Engineer: The target is 4-hydroxy-2-oxo-heptane-1,7-dioate aldolase from Alphaproteobacteria: MTRRLSHALAEARTAGRPLLNGWMMTPEPAVLEALAAHDWDCLTLDLQHGQIDPTQARTLARTAAGLDLPLLARPAWNDMAQISRLLDDGFEGIICPMVNSAADARQLARAVHYAPSGERSYGPVRARAAYGADYWKESSDNLLVLAMIETREALEALPDILAVDGISGVYVGPADLSLTMIGQPTGEPTNPEVVAAVDRIRETAQAAGGFAAVHNLTPDHASKMAAKGWDMVTGPSDIALLSGASAAAVKQIRG

The starting nanobody, numbered sequentially along its chain, is: QVQLVESGGGLVQPGGSLRLSCVDSRSIISSLINNWYRQAPGKERELVAALARDGIANYADSVKGRFTISRDNAKNTVYLQMRDLKPEDTAVYYCNLVSNPFRPQEPWGQGTQVTVSS

This is the structural model for those sequences.
Amino acid sequence: MTRRLSHALAEARTAGRPLLNGWMMTPEPAVLEALAAHDWDCLTLDLQHGQIDPTQARTLARTAAGLDLPLLARPAWNDMAQISRLLDDGFEGIICPMVNSAADARQLARAVHYAPSGERSYGPVRARAAYGADYWKESSDNLLVLAMIETREALEALPDILAVDGISGVYVGPADLSLTMIGQPTGEPTNPEVVAAVDRIRETAQAAGGFAAVHNLTPDHASKMAAKGWDMVTGPSDIALLSGASAAAVKQIRG
Amino acid sequence: QVQLVESGGGLVQPGGSLRLSCVDSRSIISSLINNWYRQAPGKERELVAALARDGIANYADSVKGRFTISRDNAKNTVYLQMRDLKPEDTAVYYCNLVSNPFRPQEPWGQGTQVTVSS
């Protein structure tokens, strides 16, 4: 049996820490293997802004299964066809961009869950192979379904989004949130209004019994956010790690 | 609604043992994730043991090796066997049964007091 996202969550919670989520922008199995050599609890594949298409995502899902590393995906959009296909391929979490209303959240929930809870079409060929014949009976209880809160509209609709059945919680996208609130796309904001909004999103989600996750660009910021009681924090992307290490290497070699 | 009853707490000397029980007359515990939390006075409630549907158990570092979570499907009962108890284990212990770990509901019982003192 492949290690599940729910197992990773239980390990993290009994250890008193958030899930540590890695972020992949590239489609390369070798990069996934390099990340899996370290203690990331799970990884998210970015099909929205990353260089990963759905076929490549399936290949990465097979690679991750061999390494007992649970996967989430950020789809290109709130698109039922892409979301249901990712779930059929064995992804156990969806981080859906630009969920700005309860209606958007209901659309997401309909895409993720089988009848009667949703409208997902039955055909989980890879997920069934990975998780067993009873996958369809258990899928709704084993999927992390996150609505990205990344606009002023979403912030205003936050309680209504959290009230939608079939949504696990929220994922804060600080860059777009900053853009819509103060006109600047800052991924690690210091503006007091944006910082307060990020804190409010976590507090509101957790008070409603929901899951709260946040995007970070640097290990330092992720560490600070981990200390604030988030359920999941995302670390630097594979590209960011490679770019940083490359810059440091060049600097050291040249003097 | 889940109706949870915890039992088995009490006063015990350091080094002693207790076995806590949790029953839920309205649920089939083998189909749920079974958790034990504890809350000491003035502290946050903390997860000390979790038992997945597939039987995989996880423990907080502070209790690992001393506490064992289990279930008896025939009795529909969840247990927390506590050994080598220490004063810092003093707390109210709560059982929690959830179907979805990512959005657990809050069907708490009243809890059972464990006091470890000489």

Analyst: All structures and binding outcomes here are computer predictions, not measurements.

Engineer: With P101I, F102L and R103Y in CDR3, does the nanobody hold onto the target as well as before?

Analyst: No, it is predicted to hold on far less well. In the parent sequence, the backbone of P101 hydrogen-bonds to target R13, F102 sits among target L5, L9, L143, L144 and F211, and R103 hydrogen-bonds to the target backbone at L162, I167 and A208. The mutant has no reliable bound structure. Losing the aromatic ring and arginine's hydrogen-bond donors could matter, but the mutations cannot be judged separately.

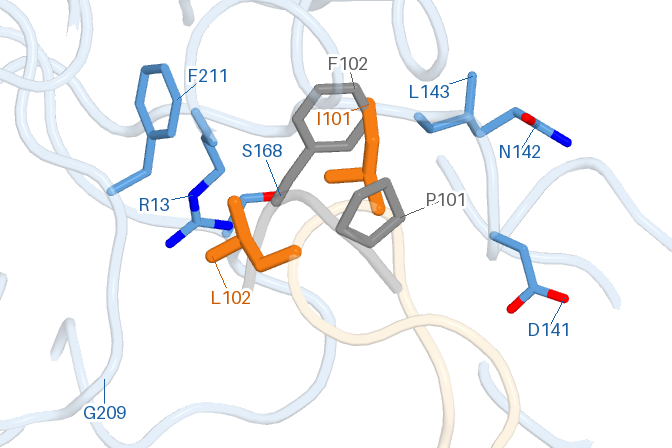
Binder F102L and P101I near target R13, L143 and F211, with old side chains gray, new ones orange and target residues blue. Only one of the repeated predictions is pictured each time, with dashes for its possible hydrogen bonds; the text goes by what most predictions agree on, which may be fewer bonds.

Engineer: Is I56L, Y59K and P101L an improvement or a regression over the parent sequence?

Analyst: A large predicted regression. In CDR2, I56 rests against target H7 and Y59 only grazes target T14. The mutant cannot be placed with confidence, so its contacts are unknown. Proline restricts the backbone, and replacing P101 may loosen the loop that presents binder F102.

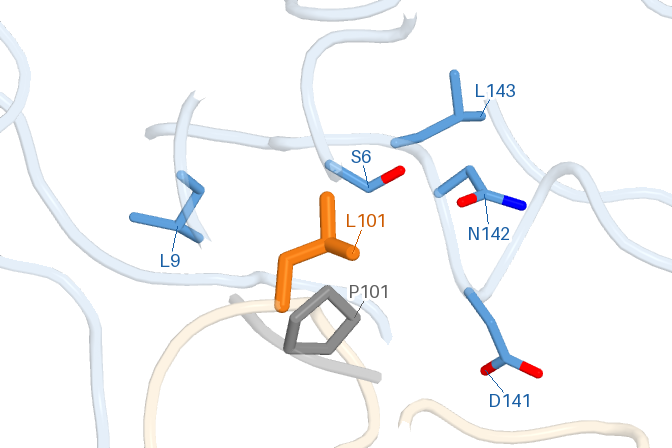
Binder P101L with target S6, L9, D141, N142 and L143.

Engineer: Is it correct to say that P101Y, F102S and R103L outperforms the parent sequence?

Analyst: No, its computed binding is far worse, and no dependable pose emerges. Serine is probably too small and polar for the hydrophobic pocket around binder F102, and leucine's side chain cannot supply the hydrogen bonds of binder R103.

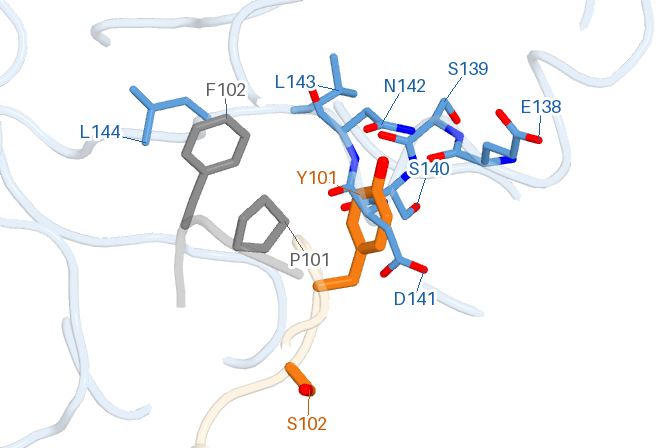
Binder F102S and P101Y, laid onto the earlier design's pose, beside target D141, N142, L143 and L144.

Engineer: What is the expected outcome of R53E, N58Y and Y59E in CDR2?

Analyst: Probably greatly diminished binding. Binder R53 forms a salt bridge with target D141, and N58 lies against the target helix at A10, E11 and T14. With no trustworthy mutant pose, I can only infer that glutamate at 53 repels the aspartate or that tyrosine at 58 crowds the helix.

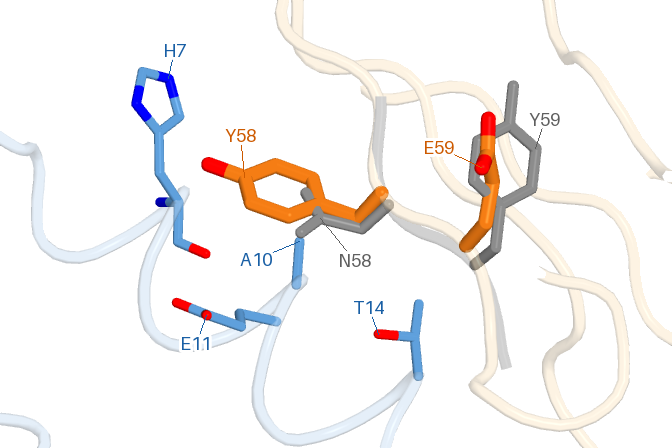
Binder N58Y and Y59E with target H7, A10, E11 and T14.

Engineer: Does I33L with A52V do anything to binding?

Analyst: Yes, it is predicted to strengthen it, and this mutant becomes the parent sequence. In CDR2, A52 only brushes target H7, whereas the larger valine settles against it. In CDR1, L33 just reaches target A10, where I33 had no lasting contact. Binder L32 also gains contact with target N142, binder R53 a salt bridge with target E138, and binder R103 contact with target G209. That suggests a snugger fit, though either mutation could be responsible.

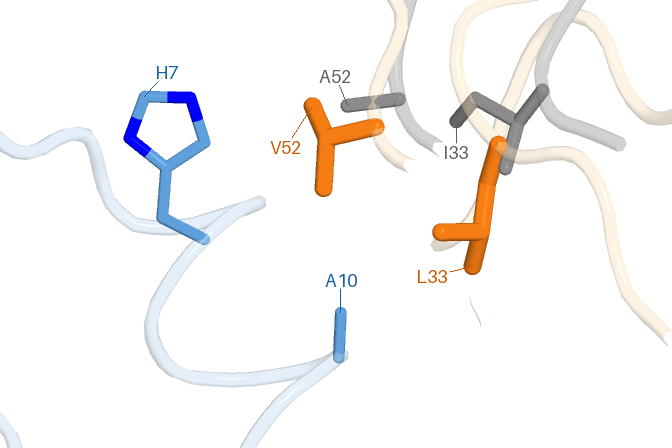
Binder A52V and I33L with target H7 and A10.

Engineer: Would N58S with F102W hurt the binder's grip?

Analyst: No, it should improve the modelled grip, and both mutations carry forward. W102 keeps phenylalanine's hydrophobic neighbors and adds hydrogen bonds to the target backbone at N142 and L143. Tryptophan offers a broader ring and an NH donor, which plausibly suit a greasy pocket edged with exposed backbone. S58 keeps target E11 and T14 and picks up A10, while binder L32 and V52 gain contact with target S6. The credit cannot be divided between the mutations.

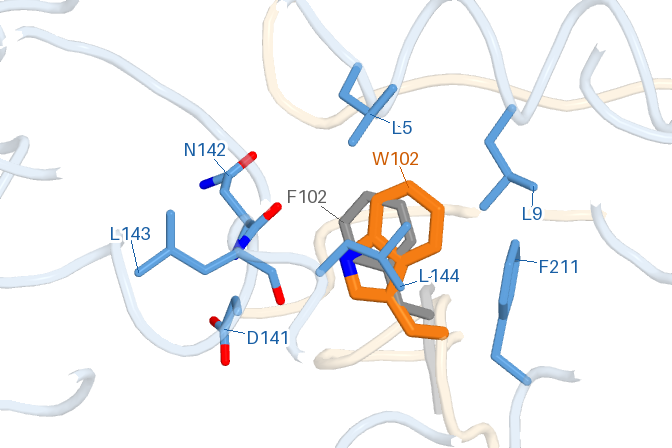
Binder F102W among target L5, L9, N142, L143, L144 and F211.

Engineer: With L32K and L33E, does it still hold on as well?

Analyst: No, it is predicted to hold on less well. Binder L32 lies against target S6, D141 and N142, and L33 skims target A10 and R13. Neither charged replacement keeps a stable contact, despite opposite charges nearby on the target. These side chains may prefer water to partial burial.

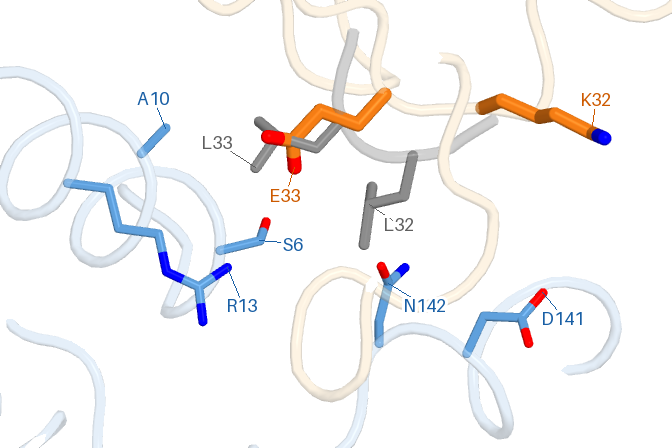
Binder L32K and L33E with target S6, A10, R13, D141 and N142.

Engineer: Is L33Q, P101Q and W102F an improvement or a regression?

Analyst: A large regression in predicted binding. Q101 retains proline's contacts with target L9 and R13 and adds a hydrogen bond to the backbone of target S6, and Q33 still grazes target A10. But F102 lacks tryptophan's hydrogen bonds, and binder L32 comes away from target S6, D141 and N142. The new bond apparently does not offset those losses.

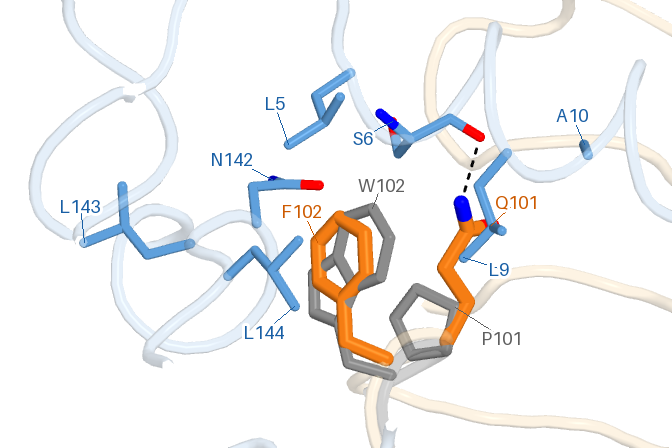
Binder W102F and P101Q with target L5, S6, L9, N142 and L143.

Engineer: Would it be correct to say that R53H with R103Y outperforms the parent sequence?

Analyst: No, it is computed to underperform badly. H53 offers a hydrogen bond to target E138 in place of arginine's salt bridges with E138 and D141. Y103 bonds to the target backbone at A208 but gives up L162 and I167. Both sites seem to suit arginine's reach, charge and multiple donors.

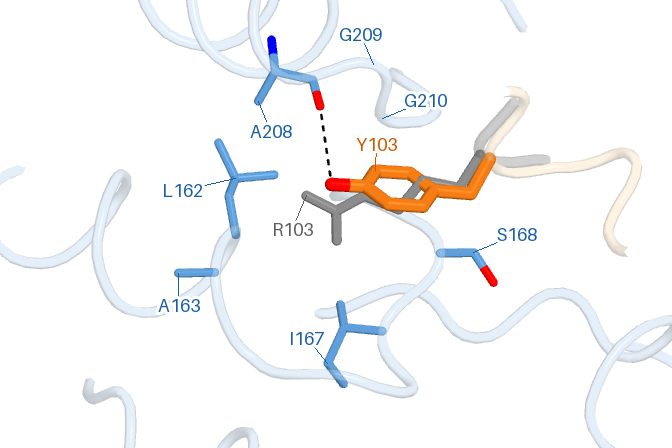
Binder R103Y with target L162, I167, A208, G209 and G210.

Engineer: What should we expect from S58Q with N100D?

Analyst: Probably much weaker binding, with no convincing placement on the target. Binder S58 sits close against target A10, E11 and T14, where glutamine may be too long. Binder N100 lightly touches target D141, so aspartate could bring like charges together. Both explanations are inferences from the parent structure.

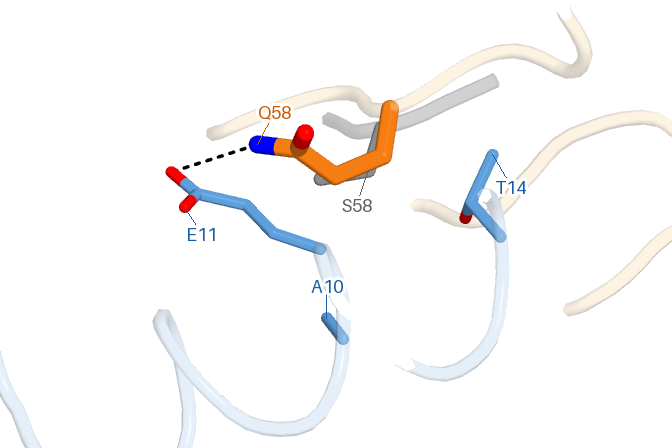
Binder S58Q with target A10, E11 and T14.

Engineer: Does V52A with N100R affect binding at all?

Analyst: Yes, it sharply weakens predicted binding. Alanine gives up valine's fit against target S6 and H7, leaving only a faint touch on H7. R100 merely brushes target H113, S140 and D141, forming no salt bridge. Binder W102 and R103 also lose their hydrogen bonds to target N142 and I167, respectively, suggesting that CDR3 is disturbed.

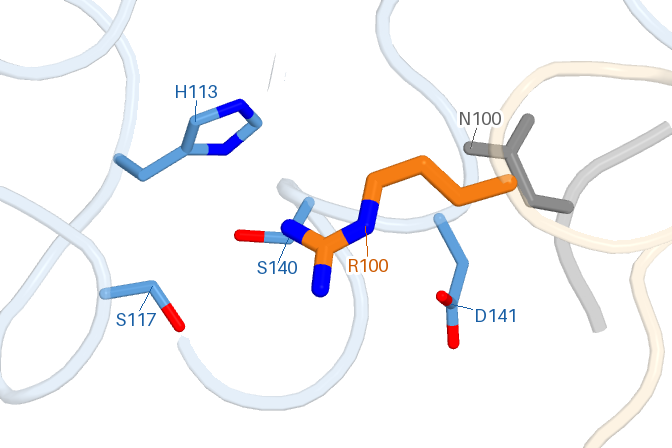
Binder N100R with target H113, S117, S140 and D141.

Engineer: Would I28G, I56V and S99T hurt the grip?

Analyst: No, they are expected to improve it, and all three join the parent sequence. Binder position 28 makes no persistent contact either way, V56 rests on target H7 as isoleucine did, and T99 grazes target D141 as serine did. Binder W102 gains some packing against target N142, but the contacts do not really explain the gain.

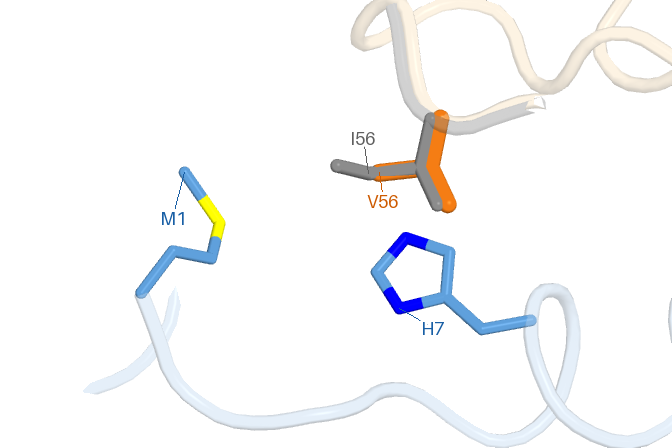
Binder I56V with target M1 and H7.

Engineer: Does the mutant with L33V and R103K hold on as well as before?

Analyst: No, its predicted hold is far weaker. Lysine keeps the charge and the hydrogen bond to the backbone of target L162, but loses those to I167 and A208. Arginine's branched head seems better able to span that site. The shorter V33 also loses its light target contacts, and binder L32 and V52 leave target S6, so lysine may not be the only cause.

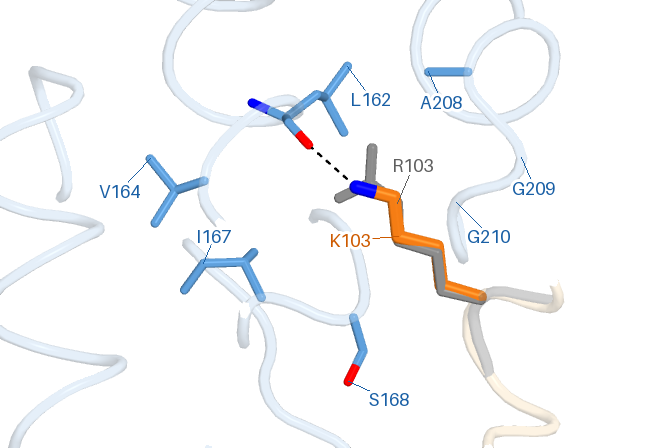
Binder R103K with target L162, I167, S168, A208 and G210.

Engineer: Is L32M with D54E an improvement or a regression?

Analyst: A large regression in modelled binding, conservative as both mutations look. M32 loses leucine's contacts with target S6, D141 and N142, and E54 loses aspartate's hydrogen bond to target H7. The bond from binder P101 to target R13 goes too. Side-chain length and shape appear to matter here beyond chemical class.

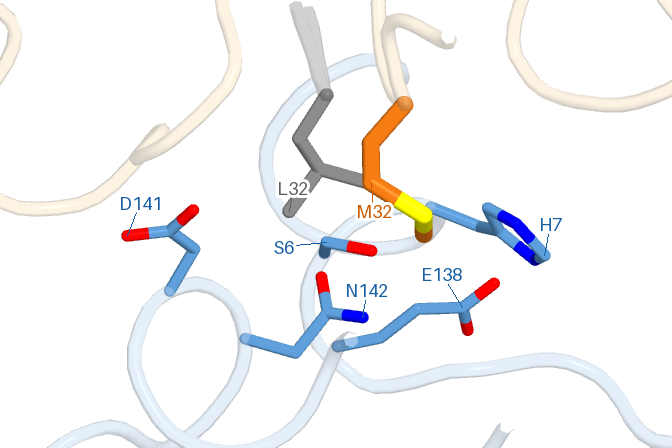
Binder L32M with target S6, H7, D141 and N142.

Engineer: Is it correct that R53A with R103K outperforms the parent sequence?

Analyst: No, it is predicted to fall far short, and its position on the target is uncertain. Alanine cannot form the salt bridge between binder R53 and target D141, and lysine presumably again fails to match the bonds from binder R103 to the target backbone.

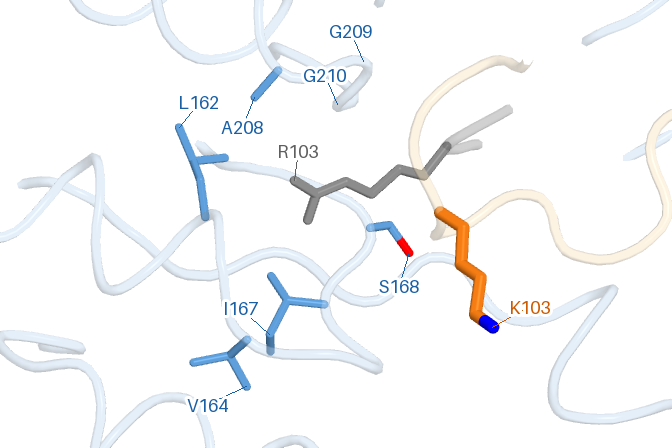
Binder R103K, laid onto the earlier design's pose, near target L162, I167, A208 and G210.

Engineer: What is the expected outcome of Y59L with P101L?

Analyst: Probably diminished binding. L59 skims target T14 much as tyrosine did, but CDR3 shifts. L101 leaves target L9 and R13, lies against N142 and L143, and makes backbone hydrogen bonds with target D141 and S168. Binder W102 loses target L5 and L9 and moves toward H113 and S140. This supports the idea that proline keeps the neighboring ring aimed into its pocket.

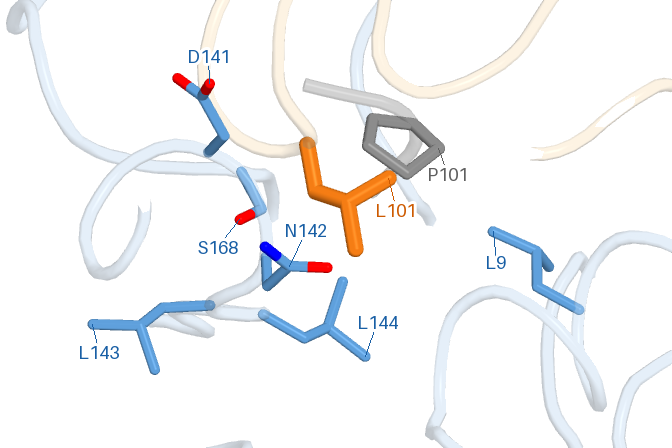
Binder P101L, with the old binder laid onto the new pose, near target L9, D141, N142, L143 and S168.

Engineer: Does L33F with R53F do anything to binding?

Analyst: Yes, it is predicted to weaken it. F33 makes fuller contact than leucine, against target S6, L9 and A10. F53 still touches target E138 but cannot form the salt bridge with D141. Binder L32 also loses target S6, and binder P101 loses target L9, so the ring at 33 may simply displace its neighbors.

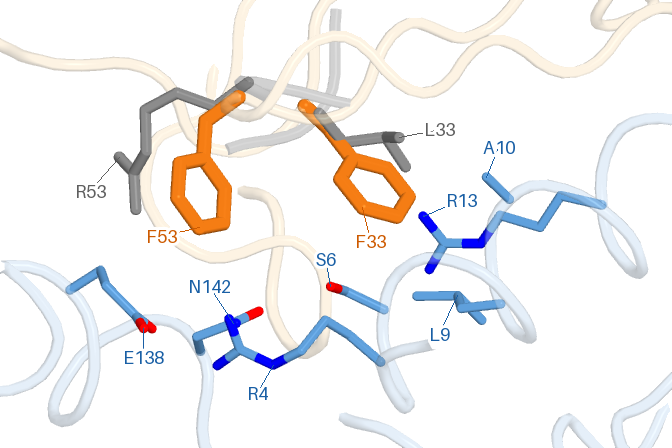
Binder R53F and L33F with target S6, L9, A10 and E138.

Engineer: Which design comes out best overall?

Analyst: The one carrying I28G, I33L, A52V, I56V, N58S, S99T and F102W. It is predicted to bind far better than the starting nanobody, with a confidently modelled interface: QVQLVESGGGLVQPGGSLRLSCVDSRSGISSLLNNWYRQAPGKERELVAALVRDGVASYADSVKGRFTISRDNAKNTVYLQMRDLKPEDTAVYYCNLVTNPWRPQEPWGQGTQVTVSS

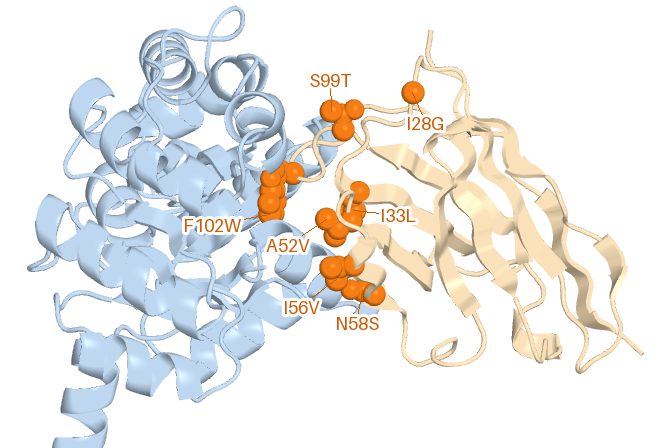
The whole final complex, with the target pale blue, the binder pale orange and side chains that differ from the start as orange spheres.

Engineer: So what does this target want from a binder?

Analyst: The predictions favor a CDR3 built on P101, W102 and R103. Proline appears to set the loop against target L9 and R13. Tryptophan fills the pocket of target L5, L9, L143, L144 and F211 while bonding to the adjoining backbone, and arginine reaches the target backbone at L162, I167 and A208.

Along the target helix, they favor compact binder side chains: V52, D54 and V56 around target H7, and S58 against target A10, E11 and T14, with framework L47 resting on target R13 and T14. They also favor binder R53 facing the acidic target E138 and D141, and leucines at binder 32 and 33.

They disfavor mutants that replace the binder's P101, R53 or R103, shrink its ring at 102, put charges at 32, 33 or 100, or lengthen 54 or 58. Because every mutant combines mutations, each single-position preference remains an inference.